# Mutating a minibinder against a DUF952 domain-containing protein

The target is a DUF952 domain-containing protein from a Chloroflexota bacterium.

Target sequence: MFHITTDADWARAQAEGAYSASTRELTLAQVGFVHCAFEEQVAGVANSFFRGVAKLVVLRISIDKLNAEVRYEDLEGGNVLFPHVYGPLNLDAVVAVMALPRGRDGTFTFTVAATS

Starting binder sequence: RRLEERRGEYADSIRAILGLSPDAEMTSIKEVKPERYRAVLRDRRDGTTYTVVVQLLPDGRLRPLLLMIEPPPQ

This is the structural model for those sequences.
Amino acid sequence: MFHITTDADWARAQAEGAYSASTRELTLAQVGFVHCAFEEQVAGVANSFFRGVAKLVVLRISIDKLNAEVRYEDLEGGNVLFPHVYGPLNLDAVVAVMALPRGRDGTFTFTVAATS
Amino acid sequence: RRLEERRGEYADSIRAILGLSPDAEMTSIKEVKPERYRAVLRDRRDGTTYTVVVQLLPDGRLRPLLLMIEPPPQ
Repeated sequence: MFHITTDADWARAQAEGAYSASTRELTLAQVGFVHCAFEEQVAGVANSFFRGVAKLVVLRISIDKLNAEVRYEDLEGGNVLFPHVYGPLNLDAVVAVMALPRGRDGTFTFTVAATS
Repeated sequence: RRLEERRGEYADSIRAILGLSPDAEMTSIKEVKPERYRAVLRDRRDGTTYTVVVQLLPDGRLRPLLLMIEPPPQ
């Protein structure tokens, strides 16, 4: 499971000992959960929700290590489920931190190339 | 009927939640699930579009669930 964030939010989480943002411009306290994505959803989320952001960071999250509950939900009736974590991300559940660079055309792409 | 009567109140609440000025005008609002709304606001100064999904809480406040920000095309 993956989470898209910024350098600033990730640095804050490391300083505080847990991740408490949710999505671009919204916090866990405001939303009630952290927005996450399956591997195949990461690029679409980045391109839809993070277009003004120069650099993104993707966190790979082990669901088995999370303290908080994961729910799979469709917020607005699009018939697509996304994973949502109902609480802070404990940092020991973050098993990889990856840069998400813009491609030449200004769009984000995401592949876990080492696994194929 | 009830959504249209509350449209101005919801626009004010959404602007406050997102820290937006009155120049961010709500161009649409639609109920997507019971007591859950998708609203679109456009800042008339620079053309930035904000799409937000909010949940109406029992106390009458709106909780933001999702935000998409689209800068104007160049």

All structures and effects on binding are computed, not measured, and reflect how a structure prediction model rates the interface.

## Round 1: R36W/E70D

Binder Arg36, on strand 2, hydrogen bonds to the backbone of target Leu75, while binder Glu70, on strand 4, has no consistent partner. With Trp and Asp in their places, predicted affinity decreases. The model cannot place the variant reliably. A rigid indole may be unable to reproduce the arginine's hydrogen bond, though the two effects cannot be separated.

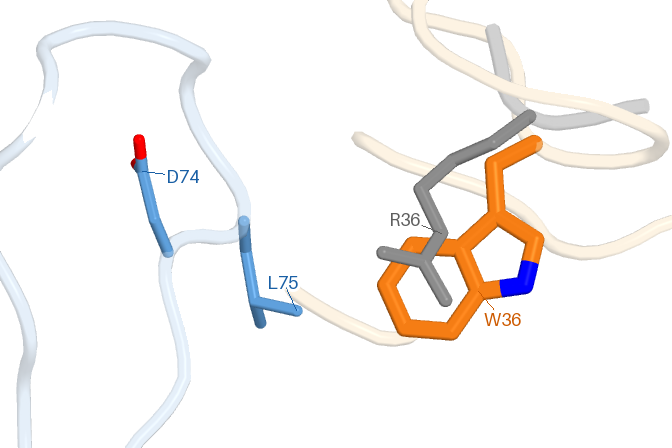
R36W near target Asp74 and Leu75, with the old side chain in gray, the new one in orange and target residues in blue. These views use one predicted model apiece and draw its polar contacts as dashes; the text goes by what most predictions agree on, which may be fewer bonds.

## Round 2: K33T/L65H

The current lead is still the starting design. Its Lys33, on strand 1, hydrogen bonds to the backbone of target Asp74, and its Leu65, on strand 4, forms a backbone hydrogen bond with target His35. Both rest against target Leu75. The variant is far inferior by the score and has no dependable pose. Short Thr and polar His probably both cover that leucine poorly.

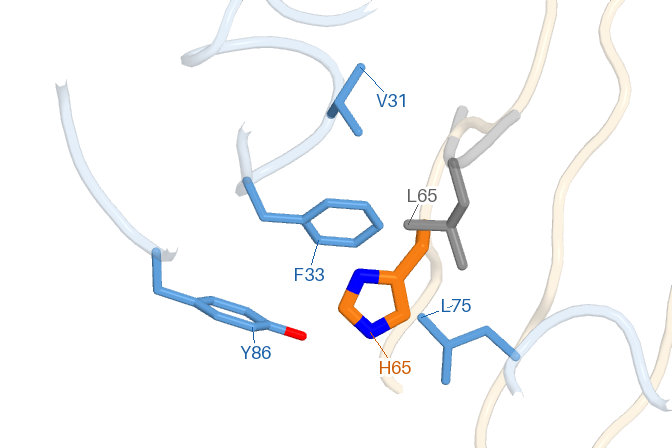
L65H with target Val31, Phe33, Leu75 and Tyr86.

## Round 3: R38I/L67H

Binder Arg38, on strand 2, forms a salt bridge with target Glu76, and binder Leu67, on strand 4, lies against target Glu25 and Leu26. Predicted binding is greatly reduced, leaving the arrangement uncertain. Ile cannot pair with a carboxylate and His is less hydrophobic than Leu, so either could be responsible.

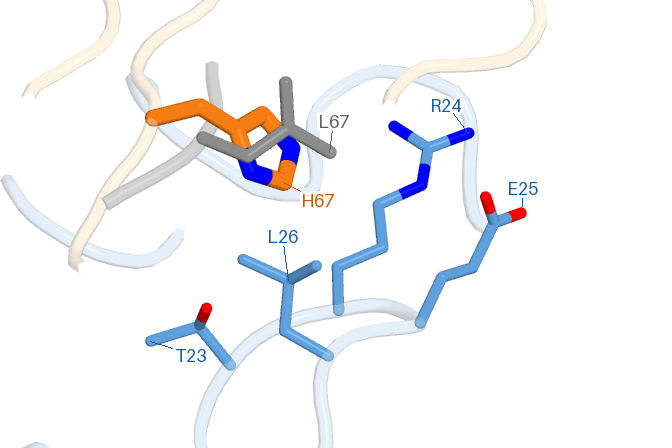
L67H with target Thr23, Arg24, Glu25 and Leu26.

## Round 4: V53I/M68A

Binder Val53, on strand 3, touches target Glu76, and binder Met68, on strand 4, meets Ser48 and Phe49 in a target helix. Predicted binding is essentially unchanged, so the current lead stays. Ile53 still reaches the glutamate, and Ala68 keeps only the phenylalanine contact. Unless the effects cancel, the long methionine contributes little.

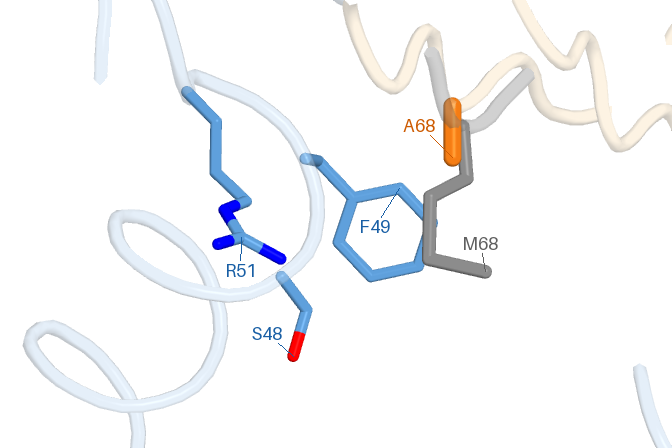
M68A with target Ser48, Phe49 and Arg51.

## Round 5: R63L/L67Q

On strand 4, binder Arg63 touches target Val31, and binder Leu67 adjoins target Glu25 and Leu26. The pair is expected to reduce affinity, and no trustworthy pose emerges. Like His, Gln puts a polar group beside a target leucine, although losing the arginine may also matter.

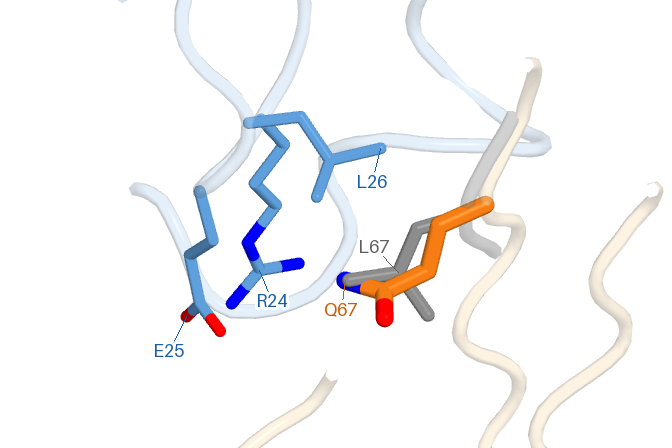
L67Q with target Arg24, Glu25 and Leu26.

## Round 6: V53A/L66M

Binder Val53 contacts target Glu76, while binder Leu66, on strand 4, sits against the rings of target His35 and Phe49. Predicted affinity decreases, and the binder's position becomes uncertain. Ala may be too short to reach the glutamate, or the longer Met may fit poorly beside the rings.

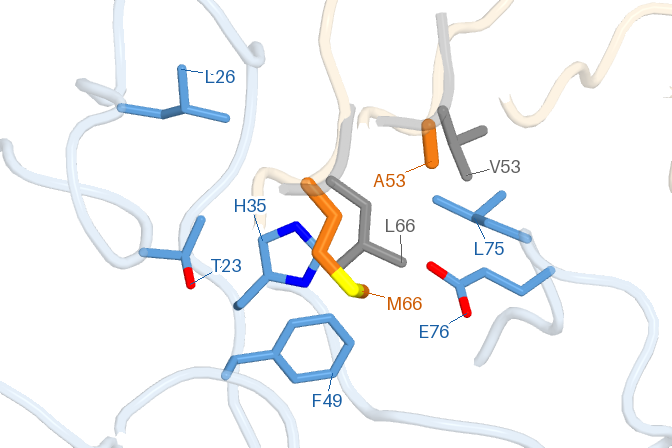
L66M and V53A with target Thr23, Leu26, His35, Phe49, Leu75 and Glu76.

## Round 7: R36K/L66Y

These mutations replace binder Arg36, bonded to the backbone of target Leu75, and binder Leu66, beside target His35 and Phe49. The result is inferior by the score, with no well-defined complex. Lys keeps the charge but lacks arginine's reach and hydrogen-bonding geometry, and Tyr may crowd the site.

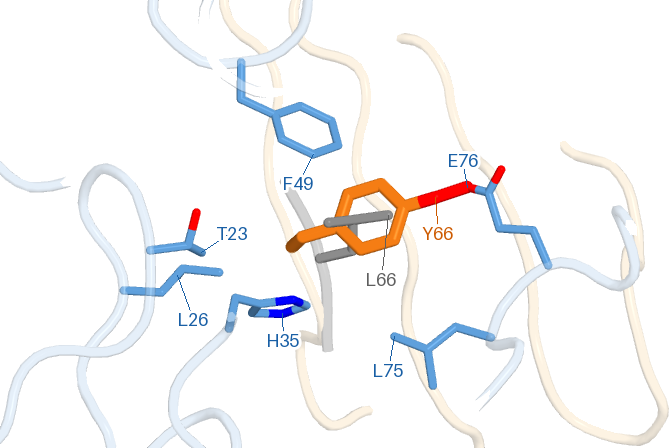
L66Y with target Thr23, Leu26, His35, Phe49, Leu75 and Glu76.

## Round 8: R36Q/L65I

Both binder residues engage target Leu75, Arg36 by hydrogen bonding and Leu65 by packing, and Leu65 also bonds through its backbone to target His35. Predicted binding is reduced, and the model settles on no clear pose. Gln may fall short of the target backbone, while β-branched Ile could alter the packing.

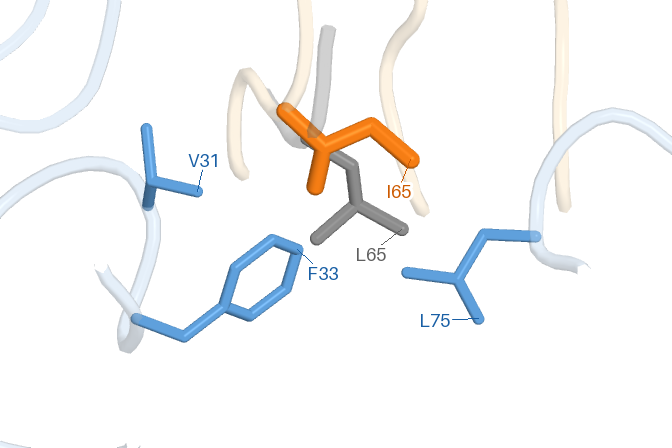
L65I with target Val31, Phe33 and Leu75.

## Round 9: P64K/I69V

On strand 4, binder Pro64 nestles against target Leu26 and Gln30, whereas binder Ile69 only grazes target Arg24 and Glu25. Predicted affinity decreases sharply, without a reliable pose. Proline is the likelier loss, since it makes the firmer contact and restrains the backbone as flexible Lys cannot.

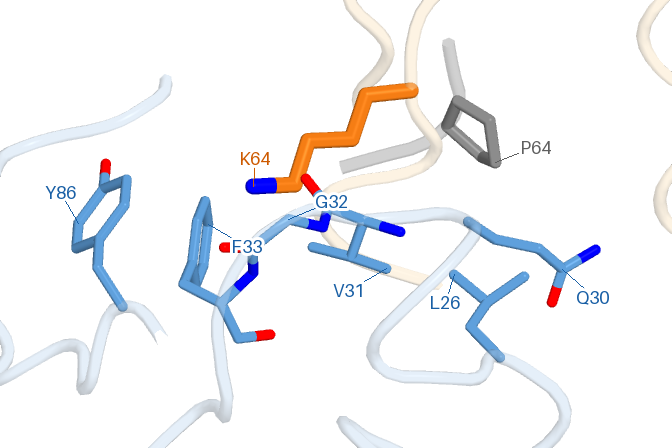
P64K, laid onto the earlier design's pose, with target Leu26, Gln30, Val31, Gly32, Phe33 and Tyr86.

## Round 10: K30E/M68R

Binder Lys30, on strand 1, makes no lasting target contact, and binder Met68 touches target Ser48 and Phe49. The variant is about level by the score and is not adopted. Glu30 also stays clear of the target, while Arg68 retains both contacts. Position 68 seems to accept very different side chains.

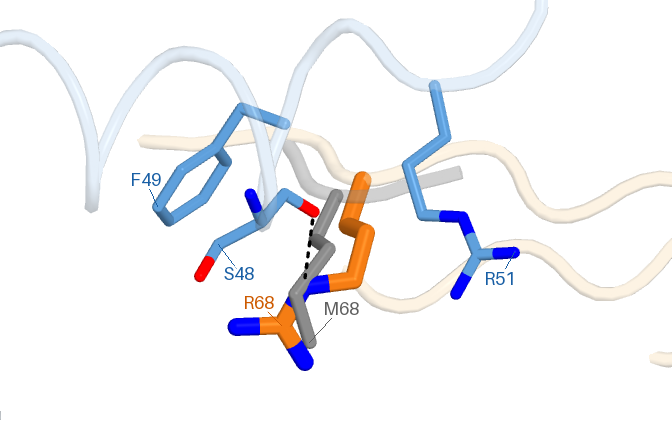
M68R with target Ser48, Phe49 and Arg51.

## Round 11: P64L/I69M

Binder Pro64, against target Leu26 and Gln30, and binder Ile69, brushing target Arg24 and Glu25, both receive longer nonpolar side chains. This is expected to reduce affinity, and the pose is again unresolved. Hydrophobicity alone may not replace proline's compact ring, although Met69 could share the blame.

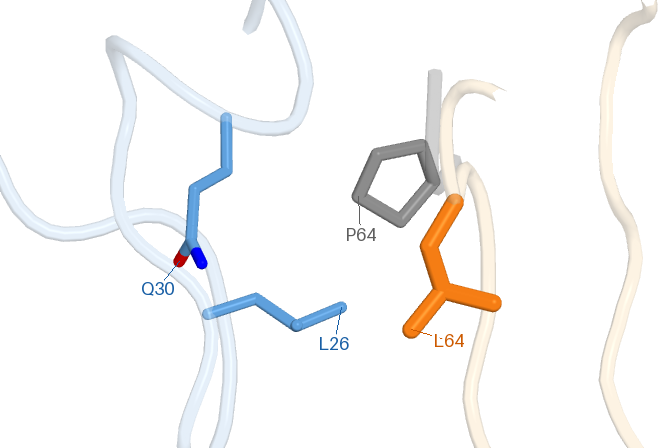
P64L with target Leu26 and Gln30.

## Round 12: L66N/M68A

Binder Leu66 contacts target His35 and Phe49, and binder Met68 contacts target Ser48 and Phe49. Predicted affinity increases, and the variant becomes the current lead. Asn66 keeps both partners, and Ala68 keeps the phenylalanine. Elsewhere, binder Pro71 gains contact with target Arg51, and binder Leu67 leaves target Glu25.

Smaller side chains may let strand 4 settle differently. The neutral result with M68A in round 4 points toward Asn66, but neither mutation is tested alone.

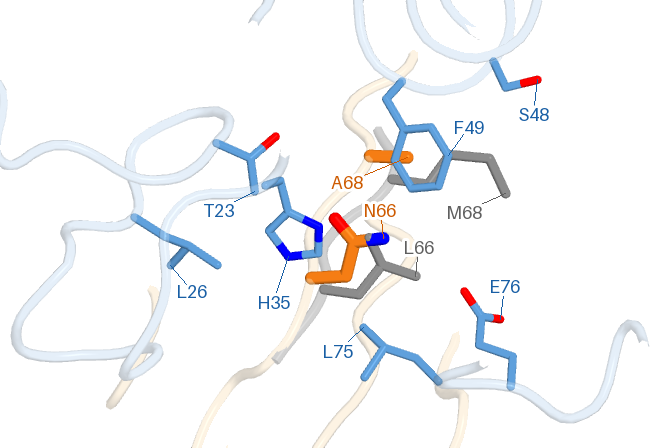
L66N and M68A with target Thr23, Leu26, His35, Ser48, Phe49, Leu75 and Glu76.

## Round 13: P64A/N66L

In the current lead, binder Pro64 touches target Leu26, and binder Asn66 touches target His35 and Phe49. Introducing Ala and restoring Leu is far inferior by the score, and the binder has no secure placement. Both lost backbone rigidity and renewed bulk at position 66 are plausible causes.

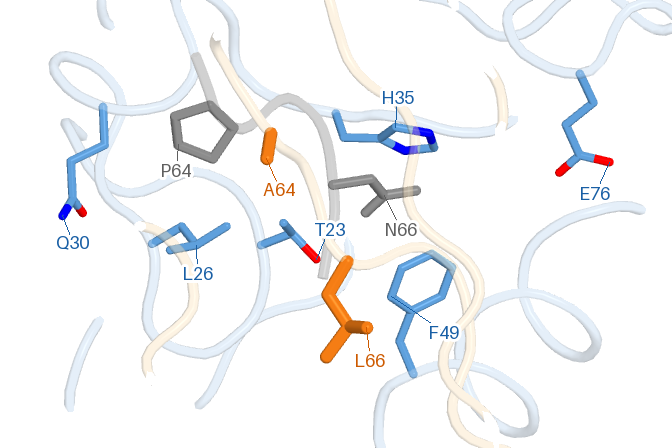
N66L and P64A with target Thr23, Leu26, Gln30, His35, Phe49 and Glu76.

## Round 14: Y50H/E70D

Binder Tyr50, on strand 3, has no steady target partner, while binder Glu70 now lies against target Arg51 and forms a salt bridge with it. Predicted binding is improved, and both mutations are carried forward. Asp70 keeps the bridge without the packing, and His50 gains no regular contact.

A shorter acid may hold the ion pair with less flexibility, though His50 could act indirectly. In round 1, E70D accompanies R36W in a design lacking this bridge, which may explain the different outcome.

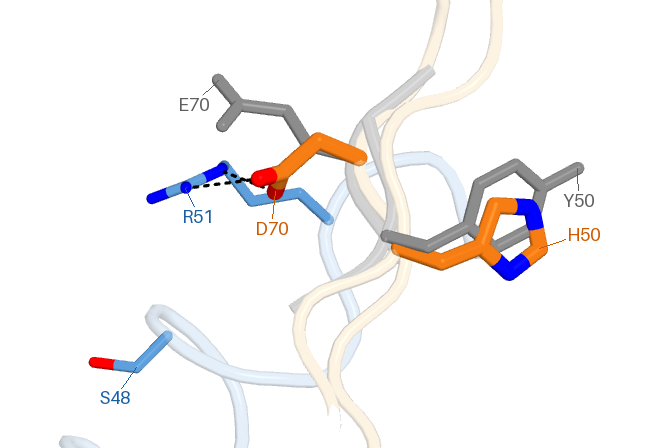
E70D and Y50H with target Ser48 and Arg51.

## Round 15: D23Y/T48Y

Neither binder Asp23, in a loop, nor binder Thr48, on strand 3, consistently touches the target. Changing both to Tyr is expected to enhance affinity, making this variant the current lead. Neither tyrosine forms a stable target contact, so the contacts do not explain the gain.

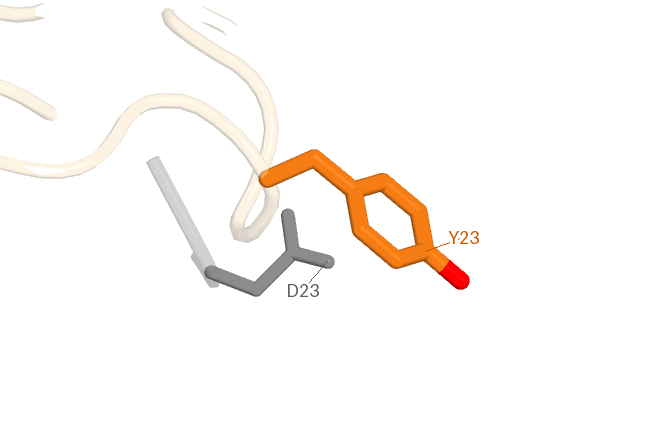
D23Y, with no target residue close enough to be drawn.

## Round 16: L67R/P71R

Binder Leu67 now rests on target Arg24 and Leu26, and binder Pro71, in a loop, on target Arg51 and Gly52. With arginine at both positions, predicted affinity decreases steeply. Arg67 keeps the leucine contact and forms a salt bridge with target Glu25, but Arg71 has no steady partner. The new bridge apparently cannot offset the lost packing, and nearby target arginines may repel the added charges.

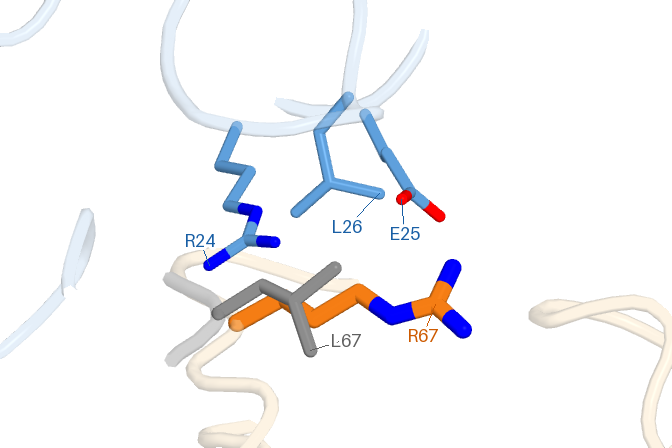
L67R with target Arg24, Glu25 and Leu26.

## Round 17: P64D/A68T

Binder Pro64 touches target Leu26, and binder Ala68 touches target Phe49. Predicted binding is greatly reduced, with no credible pose. Asp removes the ring and puts charge beside a hydrophobic residue. Given the earlier tolerance at position 68, it is the likelier cause, though β-branched Thr may contribute.

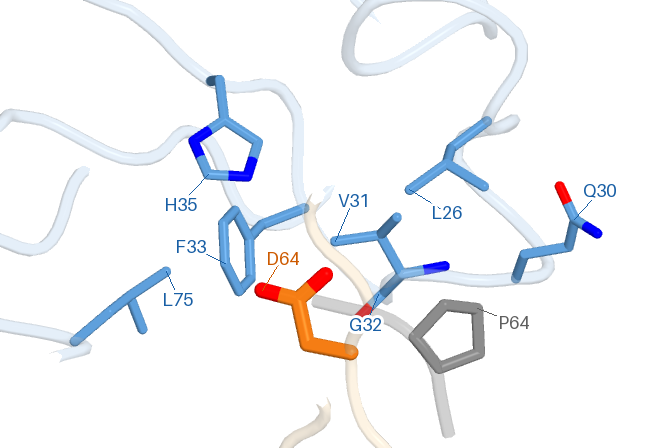
P64D, laid onto the earlier design's pose, with target Leu26, Gln30, Val31, Gly32, Phe33, His35 and Leu75.

## The final design: D23Y/T48Y/Y50H/L66N/M68A/E70D

The best design overall comes from round 15. It is far superior to the starting design by the score, and its interface is predicted with confidence.

Final binder sequence: RRLEERRGEYADSIRAILGLSPYAEMTSIKEVKPERYRAVLRDRRDGYTHTVVVQLLPDGRLRPLNLAIDPPPQ

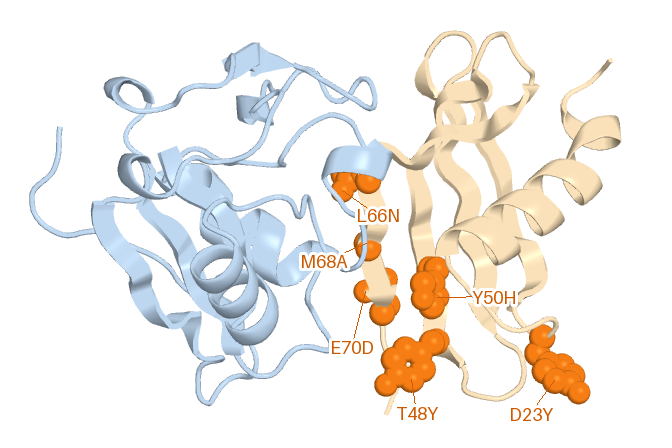
The final complex, with the target in pale blue, the binder in pale orange and side chains that differ from the start as orange spheres.

## What the target wants from a binder

The predictions favor a binder whose strand 4 carries much of the interface. Binder Pro64 and Leu67 offer nonpolar surfaces to target Leu26, and binder Leu65 packs against target Leu75 while its backbone bonds to target His35. Compact side chains, binder Asn66 and Ala68, are favored together against target Phe49, although position 68 also tolerates long ones. Further along, binder Ile69 meets target Arg24, binder Asp70 supplies an acid for target Arg51, and binder Pro71 covers target Arg51 and Gly52.

The other strands hold the target loop from Asp74 to Glu76. Here the predictions favor long basic side chains, with binder Lys33 and Arg36 bonding to the loop's backbone and binder Arg38 pairing with target Glu76. Binder Val32 and Val53 add nonpolar packing against that glutamate, and Ile appears acceptable at 53. Binder Tyr23, Tyr48 and His50 accompany predicted gains without a direct interface role.

The predictions disfavor replacing binder Pro64, Arg36 or Leu65, placing polar or charged groups at 67, and enlarging 66. Variants that lose binder Lys33, Arg38 or Pro71 also fare poorly. Because every mutation is tested in a pair, these preferences are inferences, best supported where several substitutions point the same way.